# Fitting an antibody to a YcfA-like protein

A phenylalanine sits on a strand of the YcfA-like protein from Microvirga, in a patch of greasy side chains bordered by charged ones. That patch was the site for this antibody Fv design. Every structure and binding outcome here came from computation rather than experiment.

Target: MSDAKLTQQSEALEHCGYQIRLIQSGSEWMAFVARPKQRPTLIMAPDREAVTAKAKEWIAAQLTSTNDR

Starting design: VH: QVELVQSGAEVKKPGESLKISCKGSGYGFTDSWVGWVRQAPGKGLEWMGIIYLGESKTRYSPSFQGQVTISADKSISTAYLQWSSLKASDTAMYYCATLAVEYISYGYWGQGTLVTVSS VL: DIALTQPASVSGSPGQSITISCTGTSSDIGRYNLVSWYQQHPGKAPKLMIYDVSKRLSGVSNRFSGSKSGNTASLTISGLQAEDEADYYCSSASGKGIGWVFGGGTKLTVL

This is the structural model for those sequences.
């Protein structure tokens, strides 16, 4: 097992100026997605790859839209 | 900035059904994550489950899966906790709370609903 | 049932410092920096005090501090005051359960 500090950093991603924090919660995964001066969101999916893909899709939608969300 | 108001205290008998409510107000509540937390008399906090109001998507603690139903009516900004058949061991204070996404923690809490189940 | 382990009670005198421990596993506290602390006075709802291990909410006194080492998180209250007498709960967005988990709670008595 890696150092807890190193393990925590390996489950964080940057994508198009957003920080994505990946959190395993039992058999499901969560992604906390944030950027300064923008409301963050929390996304859930069954696995790490799916939640990461959903987070990236959400980010893309933010960058191409001024959605009245 | 979120305010949560729960339905009033309940006194019930074993075997009766019950549905308690948590009405929210404030900016963005209808896109919120609402959790339910039980506290038996003199005991600690127990996480029961959570619902995302935006999609009415629920998750339950393994200890409560199949024991209660968590639901919501987005049109009136209200989440619910429901039993089909109460037991004496369901006697507890029940809190609703919203997840403050920026903290990934329960930042806003209702006042609690005391449920008493006795013969 | 997945629970975080806290001492049942701690006590201290006004002006002293006390520490409340919260022990989990490498799959919850050890894995993530997602520990929160709640204060609950009698008859009141819990109040979020600290998130992300060590970050205080606005309005929370700097006498409250949080830290983590390995699988154990700690809440330290310095300059203890009578108003600090309450129950304290840690929590984690568990990596082992399906949802959030709370510690068993610690009753703080100010003598």
């Amino acid at each position: 097992m890696s150092d807890a500090k190193l393990t925590q950093q390996s489950e964080a991603l940057e994508h198009c100026g957003y920080q994505i924090r990946l959190i395993q919660s039992g058999s499901e995964w969560m992604a906390f997605v944030a950027r300064p001066k923008q409301r963050p969101t929390l996304i859930m999916a069954p696995d790490r790859e799916a939640v990461t893909a959903k987070a990236k899709e959400w980010i893309a939608a933010q960058l191409t839209s001024t959605n009245d969300r | 900035q979120v305010e949560l108001v729960q339905s009033g205290a309940e006194v019930k008998k074993p075997g009766e059904s019950l549905k308690i409510s948590c009405k929210g107000s404030g900016y963005g509540f209808t896109d919120s994550w609402v959790g339910w937390v039980r506290q038996a008399p003199g005991k600690g906090l127990e996480w029961m489950g959570i619902i995302y109001l935006g999609e009415s998507k629920t998750r339950y603690s393994p200890s409560f899966q199949g024991q209660v139903t968590i639901s919501a009516d987005k049109s009136i900004s209200t989440a619910y906790l429901q039993w089909s058949s109460l037991k004496a061991s369901d006697t507890a204070m029940y809190y609703c709370a919203t997840l403050a996404v920026e903290y990934i923690s329960y930042g806003y809490w209702g006042q609690g609903t005391l449920v008493t189940v006795s013969s | 049932d997945i629970a975080l382990t806290q001492p049942a009670s701690v006590s201290g005198s006004p002006g002293q410092s006390i520490t409340i421990s919260c022990t989990g596993t490498s799959s919850d506290i050890g894995r993530y920096n997602l520990v929160s602390w709640y204060q609950q006075h009698p008859g009141k709802a819990p109040k979020l005090m600290i998130y992300d291990v060590s970050k205080r909410l606005s309005g929370v006194s700097n006498r409250f501090s949080g830290s983590k080492s390995g699988n154990t998180a700690s809440l330290t209250i310095s300059g203890l005051q009578a108003e600090d007498e309450a129950d304290y709960y840690c929590s984690s967005a568990s990596g082992k359960g399906i949802g959030w988990v709370f510690g068993g709670g610690t009753k703080l008595t100010v003598l």

Numbering runs sequentially along each chain. Binder residues carry a VH or VL label, and unlabelled residues belong to the target.

At the start, VH V101 and VH I104 lay against the phenylalanine, F32, while CDR-L1 covered I23 and Q24. Salt bridges reached E11, R21, E28 and R39.

## 1. VL D52E and VL S94M

On this prediction, VL D52E with VL S94M would make binding much weaker. VL D52 in CDR-L2 had formed a salt bridge with R21, and VL S94 in CDR-L3 had grazed Q24, S25 and G26. The variant could not be placed reliably on the target. Glutamate keeps the charge but reaches farther, and methionine adds bulk, so either might have spoiled the fit.

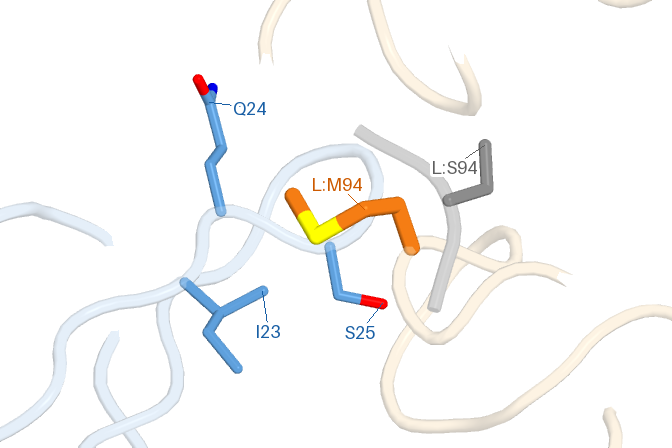
VL S94M near I23, Q24 and S25, with the old side chain gray, the new one orange and target residues blue. Dashes in these pictures mark polar contacts in a single prediction; the text goes by what most predictions agree on, which may be fewer bonds.

## 2. VL Y32Q

If VL Y32Q were tested, it would be expected to come out far behind the running best. This CDR-L1 tyrosine had rested against I23 and Q24 and hydrogen-bonded to the Q24 backbone. With glutamine, no dependable binding arrangement emerged. Glutamine can also form hydrogen bonds, so the ring's shape and reach probably mattered.

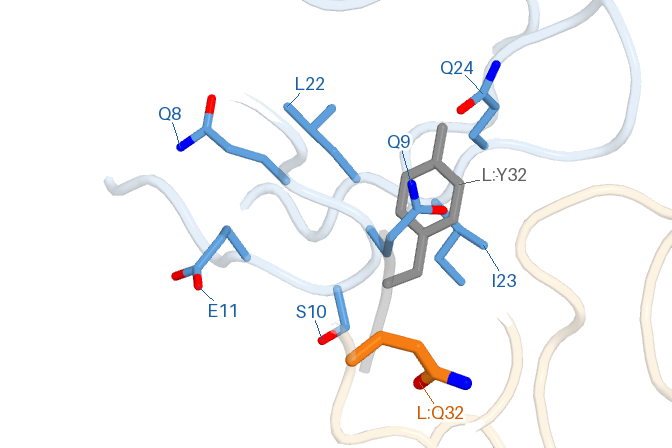
VL Y32Q with nearby target residues, including E11, I23 and Q24.

## 3. VH Y27I and VL D52P

In the computational screen, VH Y27I with VL D52P was predicted to weaken binding greatly. VH Y27 in CDR-H1 had no lasting target contact, whereas proline at VL 52 removed the charge that paired with R21. The variant's placement was uncertain. Losing that charge is a plausible cause, though the VH mutation may have contributed.

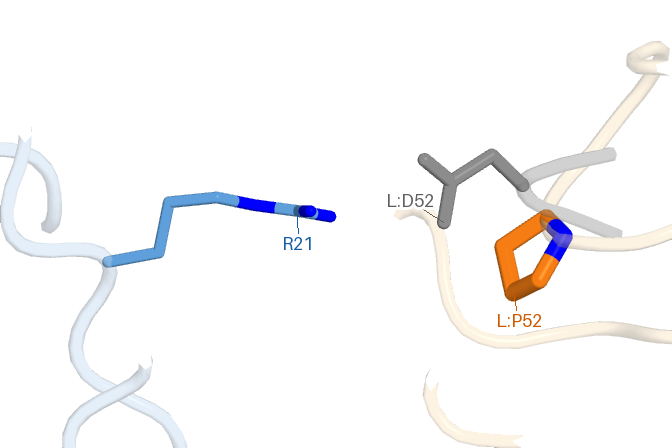
VL D52P beside R21, with the variant laid onto the earlier design's pose.

## 4. VL G95V

Against the running best, VL G95V was computed to be far worse. This CDR-L3 glycine had only brushed Q24, S25 and G26, yet valine left no convincing complex. The loop may need glycine's small size or its unusual backbone freedom.

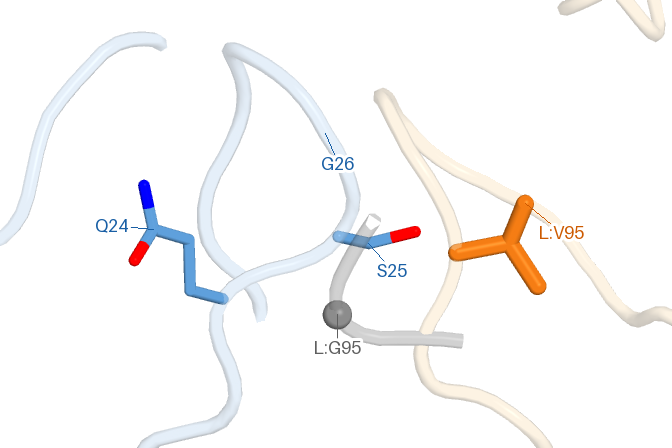
VL G95V near Q24, S25 and G26, overlaid on the earlier pose.

## 5. VH Y103K and VL A93P

With VH Y103K and VL A93P in place, the binder was predicted to hold the target much more tightly. In CDR-L3, VL A93 had skimmed I23 and M30, and proline now nestled against I23. Its ring offers more nonpolar surface and may have stiffened the loop. VH 103 in CDR-H3 made no steady contact before or after.

Elsewhere, VH D31 gained packing against R39, VH W33 against L42 and VH I104 against R21. VH K57 no longer sat near the like-charged K54, although VL G97 lost its backbone hydrogen bond to G26. Neither mutation can take the credit alone, and both were carried forward in the new running best.

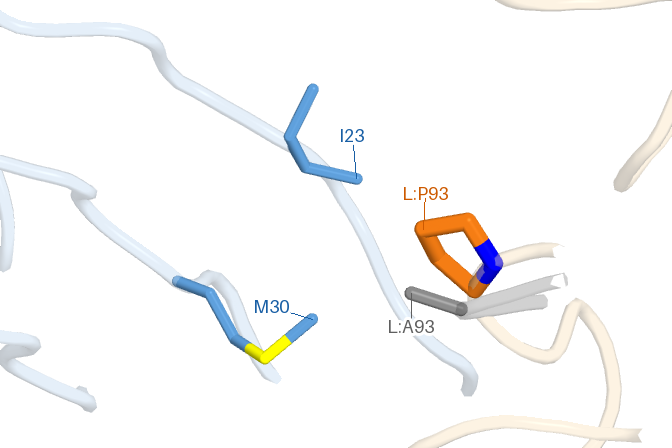
VL A93P beside I23 and M30.

## 6. VH W33I and VL I98L

By this prediction, VH W33I with VL I98L would leave binding far weaker. The CDR-H1 tryptophan had covered L42 and M44, whereas isoleucine met F32, P40 and L42 in a shifted pose. In CDR-L3, VL I98 had touched M30 and M44, but leucine found no steady partner.

VH Y52, VH L99 and VH I104 gained packing, while VH D31 lost its packing on R39, VH V101 left T41 and VL S94 lost a hydrogen bond to S25. Both mutated positions let go of M44, which may explain part of the decline.

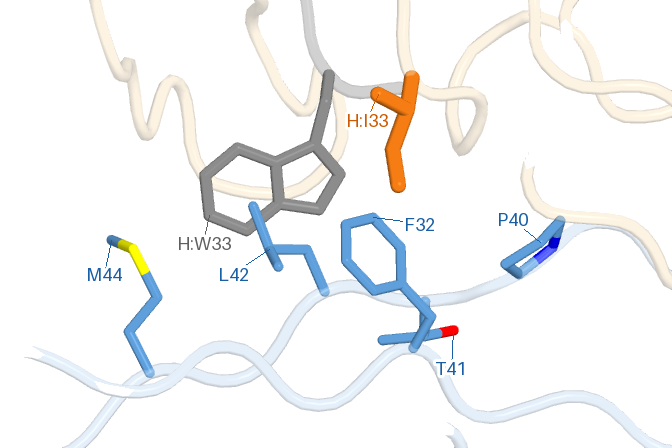
VH W33I among F32, P40, T41, L42 and M44.

## 7. VL G99S

Put to the test, VL G99S should trail the running best by a wide margin, according to the model. The backbone of this CDR-L3 glycine had hydrogen-bonded to S25. Serine gave no trustworthy pose, suggesting that even a small side chain disturbed the loop.

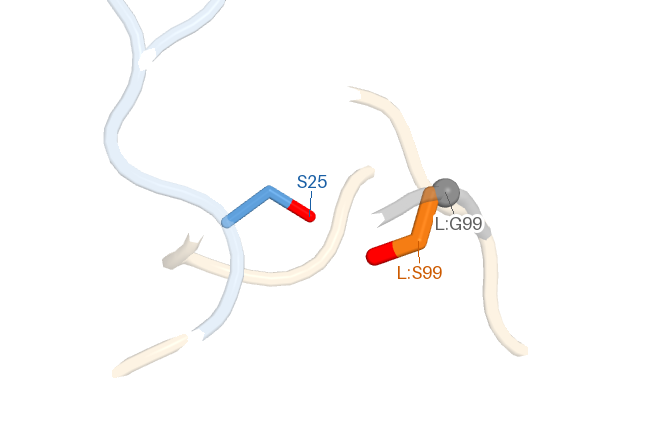
VL G99S beside S25, superimposed on the earlier pose.

## 8. VH S32L and VH K103R

The screen predicted that VH S32L with VH K103R would weaken binding. VH 32 in CDR-H1 had no steady contact as either residue, while arginine at VH 103 just reached R21, which lysine had not. VH I104 gained packing on I23, and VL I98 on E28. Repulsion between the arginines is possible, but the contacts do not clearly explain the loss.

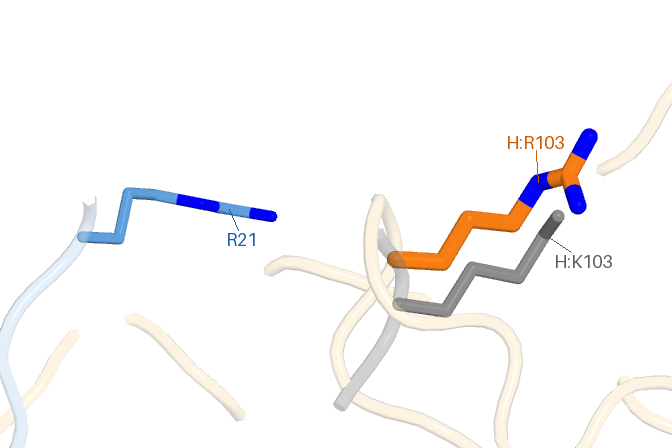
VH K103R near R21.

## 9. VL K96H

Compared with the running best, VL K96H was computed to be about equivalent. Both residues made only glancing contact with G26 from CDR-L3, and VL I98 gained packing on E28. The lysine's charge seemed to contribute little. The mutation was not kept.

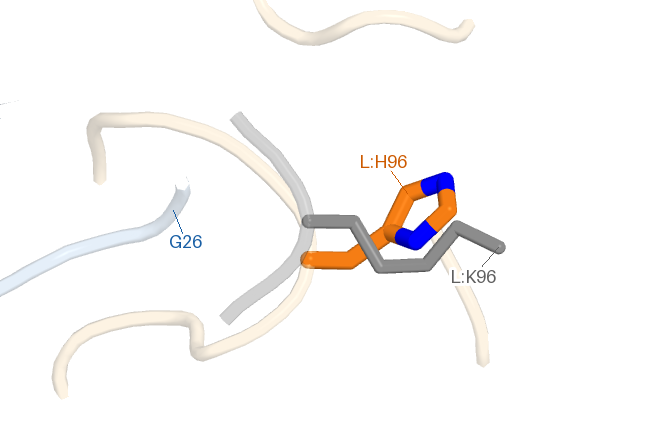
VL K96H beside G26.

## 10. VL R31H

Once it carried VL R31H, the binder was expected to hold the target far more loosely. This CDR-L1 arginine had lain along Q24 and hydrogen-bonded to it. The histidine variant found no reliable position, perhaps because a shorter, mostly neutral ring cannot replace a long, positively charged side chain.

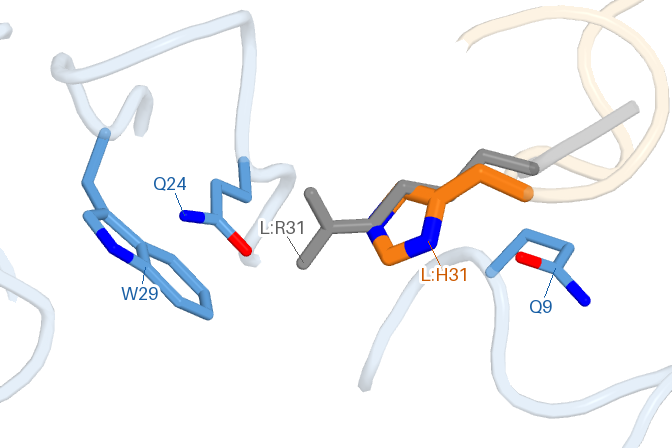
VL R31H with Q9, Q24 and W29.

## 11. VH L99Y and VL P93L

On this prediction, VH L99Y with VL P93L would weaken binding sharply. VH L99 in CDR-H3 had pressed against L42, and VL P93 against I23. The new complex was too uncertain to interpret. Both replacements are larger, so crowding at either site is plausible.

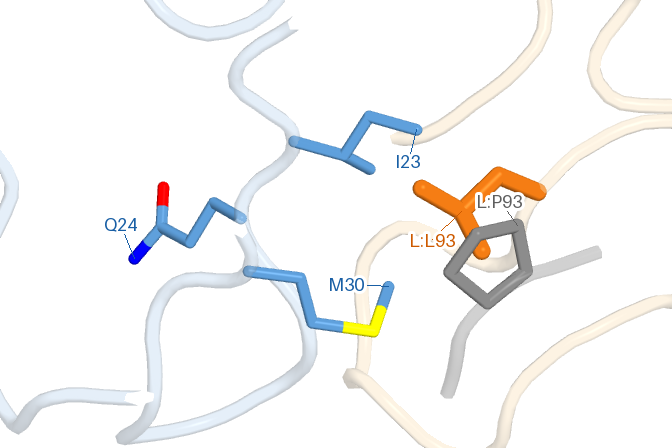
VL P93L near I23, Q24 and M30.

## 12. VL R31P and VL G99E

If tested, VL R31P with VL G99E would be expected to fall far behind the running best. The original residues had hydrogen-bonded to Q24 and S25 respectively, and no clear pose survived their replacement. Proline cannot donate a hydrogen bond, and glutamate adds bulk and charge where glycine had neither.

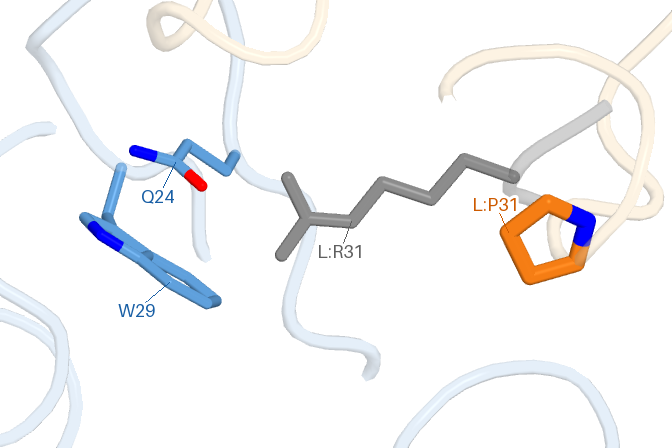
VL R31P near Q24 and W29, laid onto the earlier pose.

## 13. VL R31S and VL D52Y

In the screen, VL R31S with VL D52Y was predicted to weaken binding severely. Serine is probably too short to reach Q24 as arginine had, and tyrosine cannot form the salt bridge to R21. With the binding geometry unresolved, the blame could not be divided.

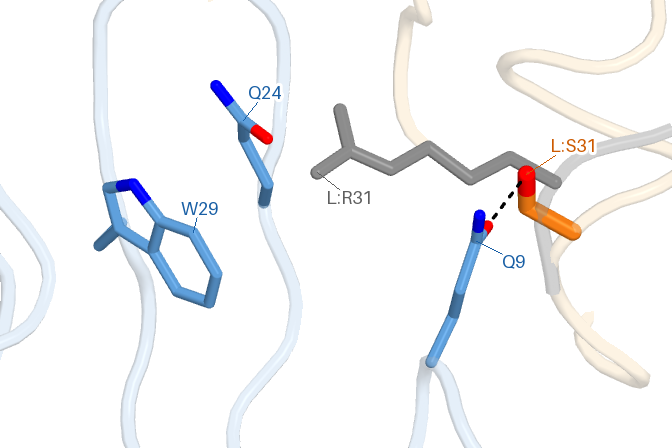
VL R31S with Q9, Q24 and W29.

## 14. VL L34V

Set against the running best, VL L34V was computed to be better. Valine kept this CDR-L1 position's contact with I23, and VH I104 now packed against I23 too. The shorter side chain may have made room for CDR-H3 to close in. This variant became the running best.

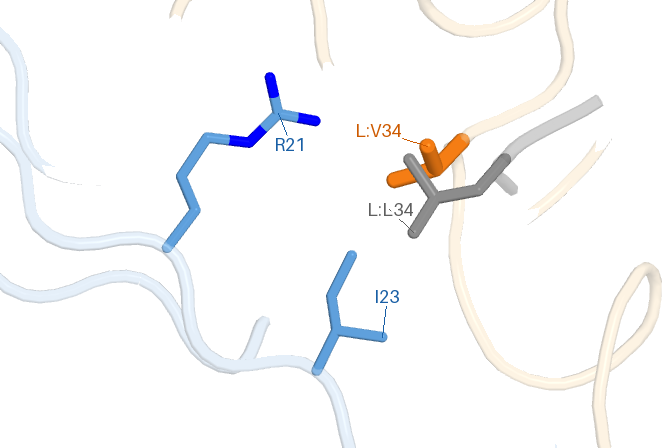
VL L34V beside R21 and I23.

## 15. VH E102Y

With VH E102Y in place, the modelled binder held the target much more loosely. The CDR-H3 glutamate had lightly touched R21, A34 and P40. Tyrosine lay against Q19, A34, R35 and P36 and made a backbone hydrogen bond with Q38, while VH W33 gained one to the L42 backbone.

However, VH V101 lost F32 and P40, and VH L99 left L42 to meet them. The new contacts at the edge apparently came at the expense of central packing.

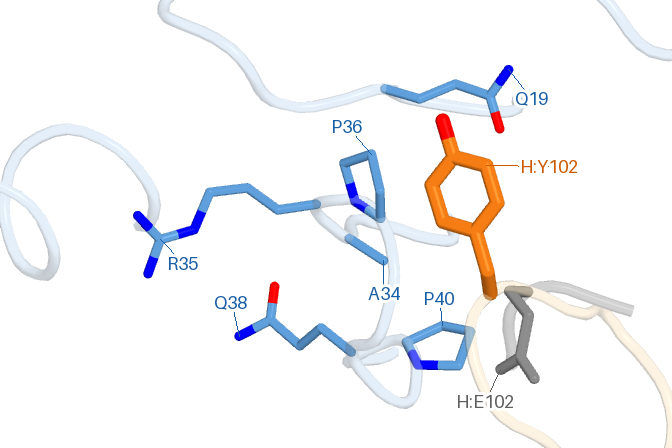
VH E102Y among Q19, A34, R35, P36, Q38 and P40.

## The resulting design

The overall best came from trial 14 and carried VH Y103K, VL A93P and VL L34V. It was predicted to bind far better than the start, with a confidently modelled interface.

Final design: VH: QVELVQSGAEVKKPGESLKISCKGSGYGFTDSWVGWVRQAPGKGLEWMGIIYLGESKTRYSPSFQGQVTISADKSISTAYLQWSSLKASDTAMYYCATLAVEKISYGYWGQGTLVTVSS VL: DIALTQPASVSGSPGQSITISCTGTSSDIGRYNVVSWYQQHPGKAPKLMIYDVSKRLSGVSNRFSGSKSGNTASLTISGLQAEDEADYYCSSPSGKGIGWVFGGGTKLTVL

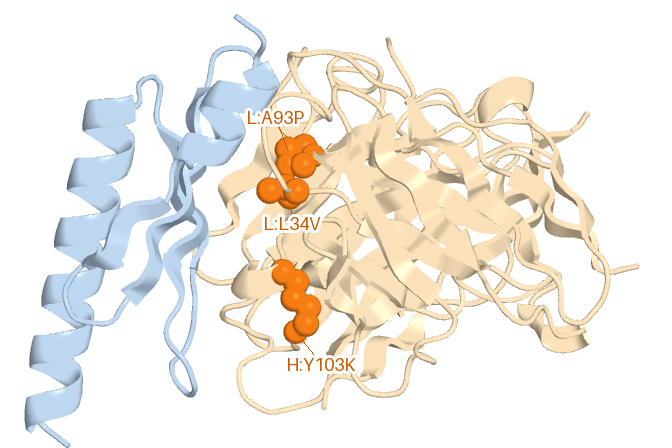
The final complex, with the target pale blue, the binder pale orange and side chains that differ from the start as orange spheres.

## What this target wants

The predictions favored closely fitted nonpolar side chains over the target's strands. VL Y32, VL V34, VL P93 and VH I104 surrounded I23. VH V101 and VL W100 met F32, VH W33 and VH L99 covered L42, and VL I98 lay across M30 and M44.

Around that patch, they favored keeping arginine at VL 31 for Q24 and glycines at VL 95 and VL 99 beside S25. Aspartate at VL 52 appeared to suit R21, though it was only ever changed alongside another position. The salt bridge from VH R59 to E28 persisted but was never probed.

The predictions argued against adding side chains at those glycines, giving up the ring at VL 32, or placing a bulky residue at VH 102 that gains peripheral contacts while pulling VH V101 off F32.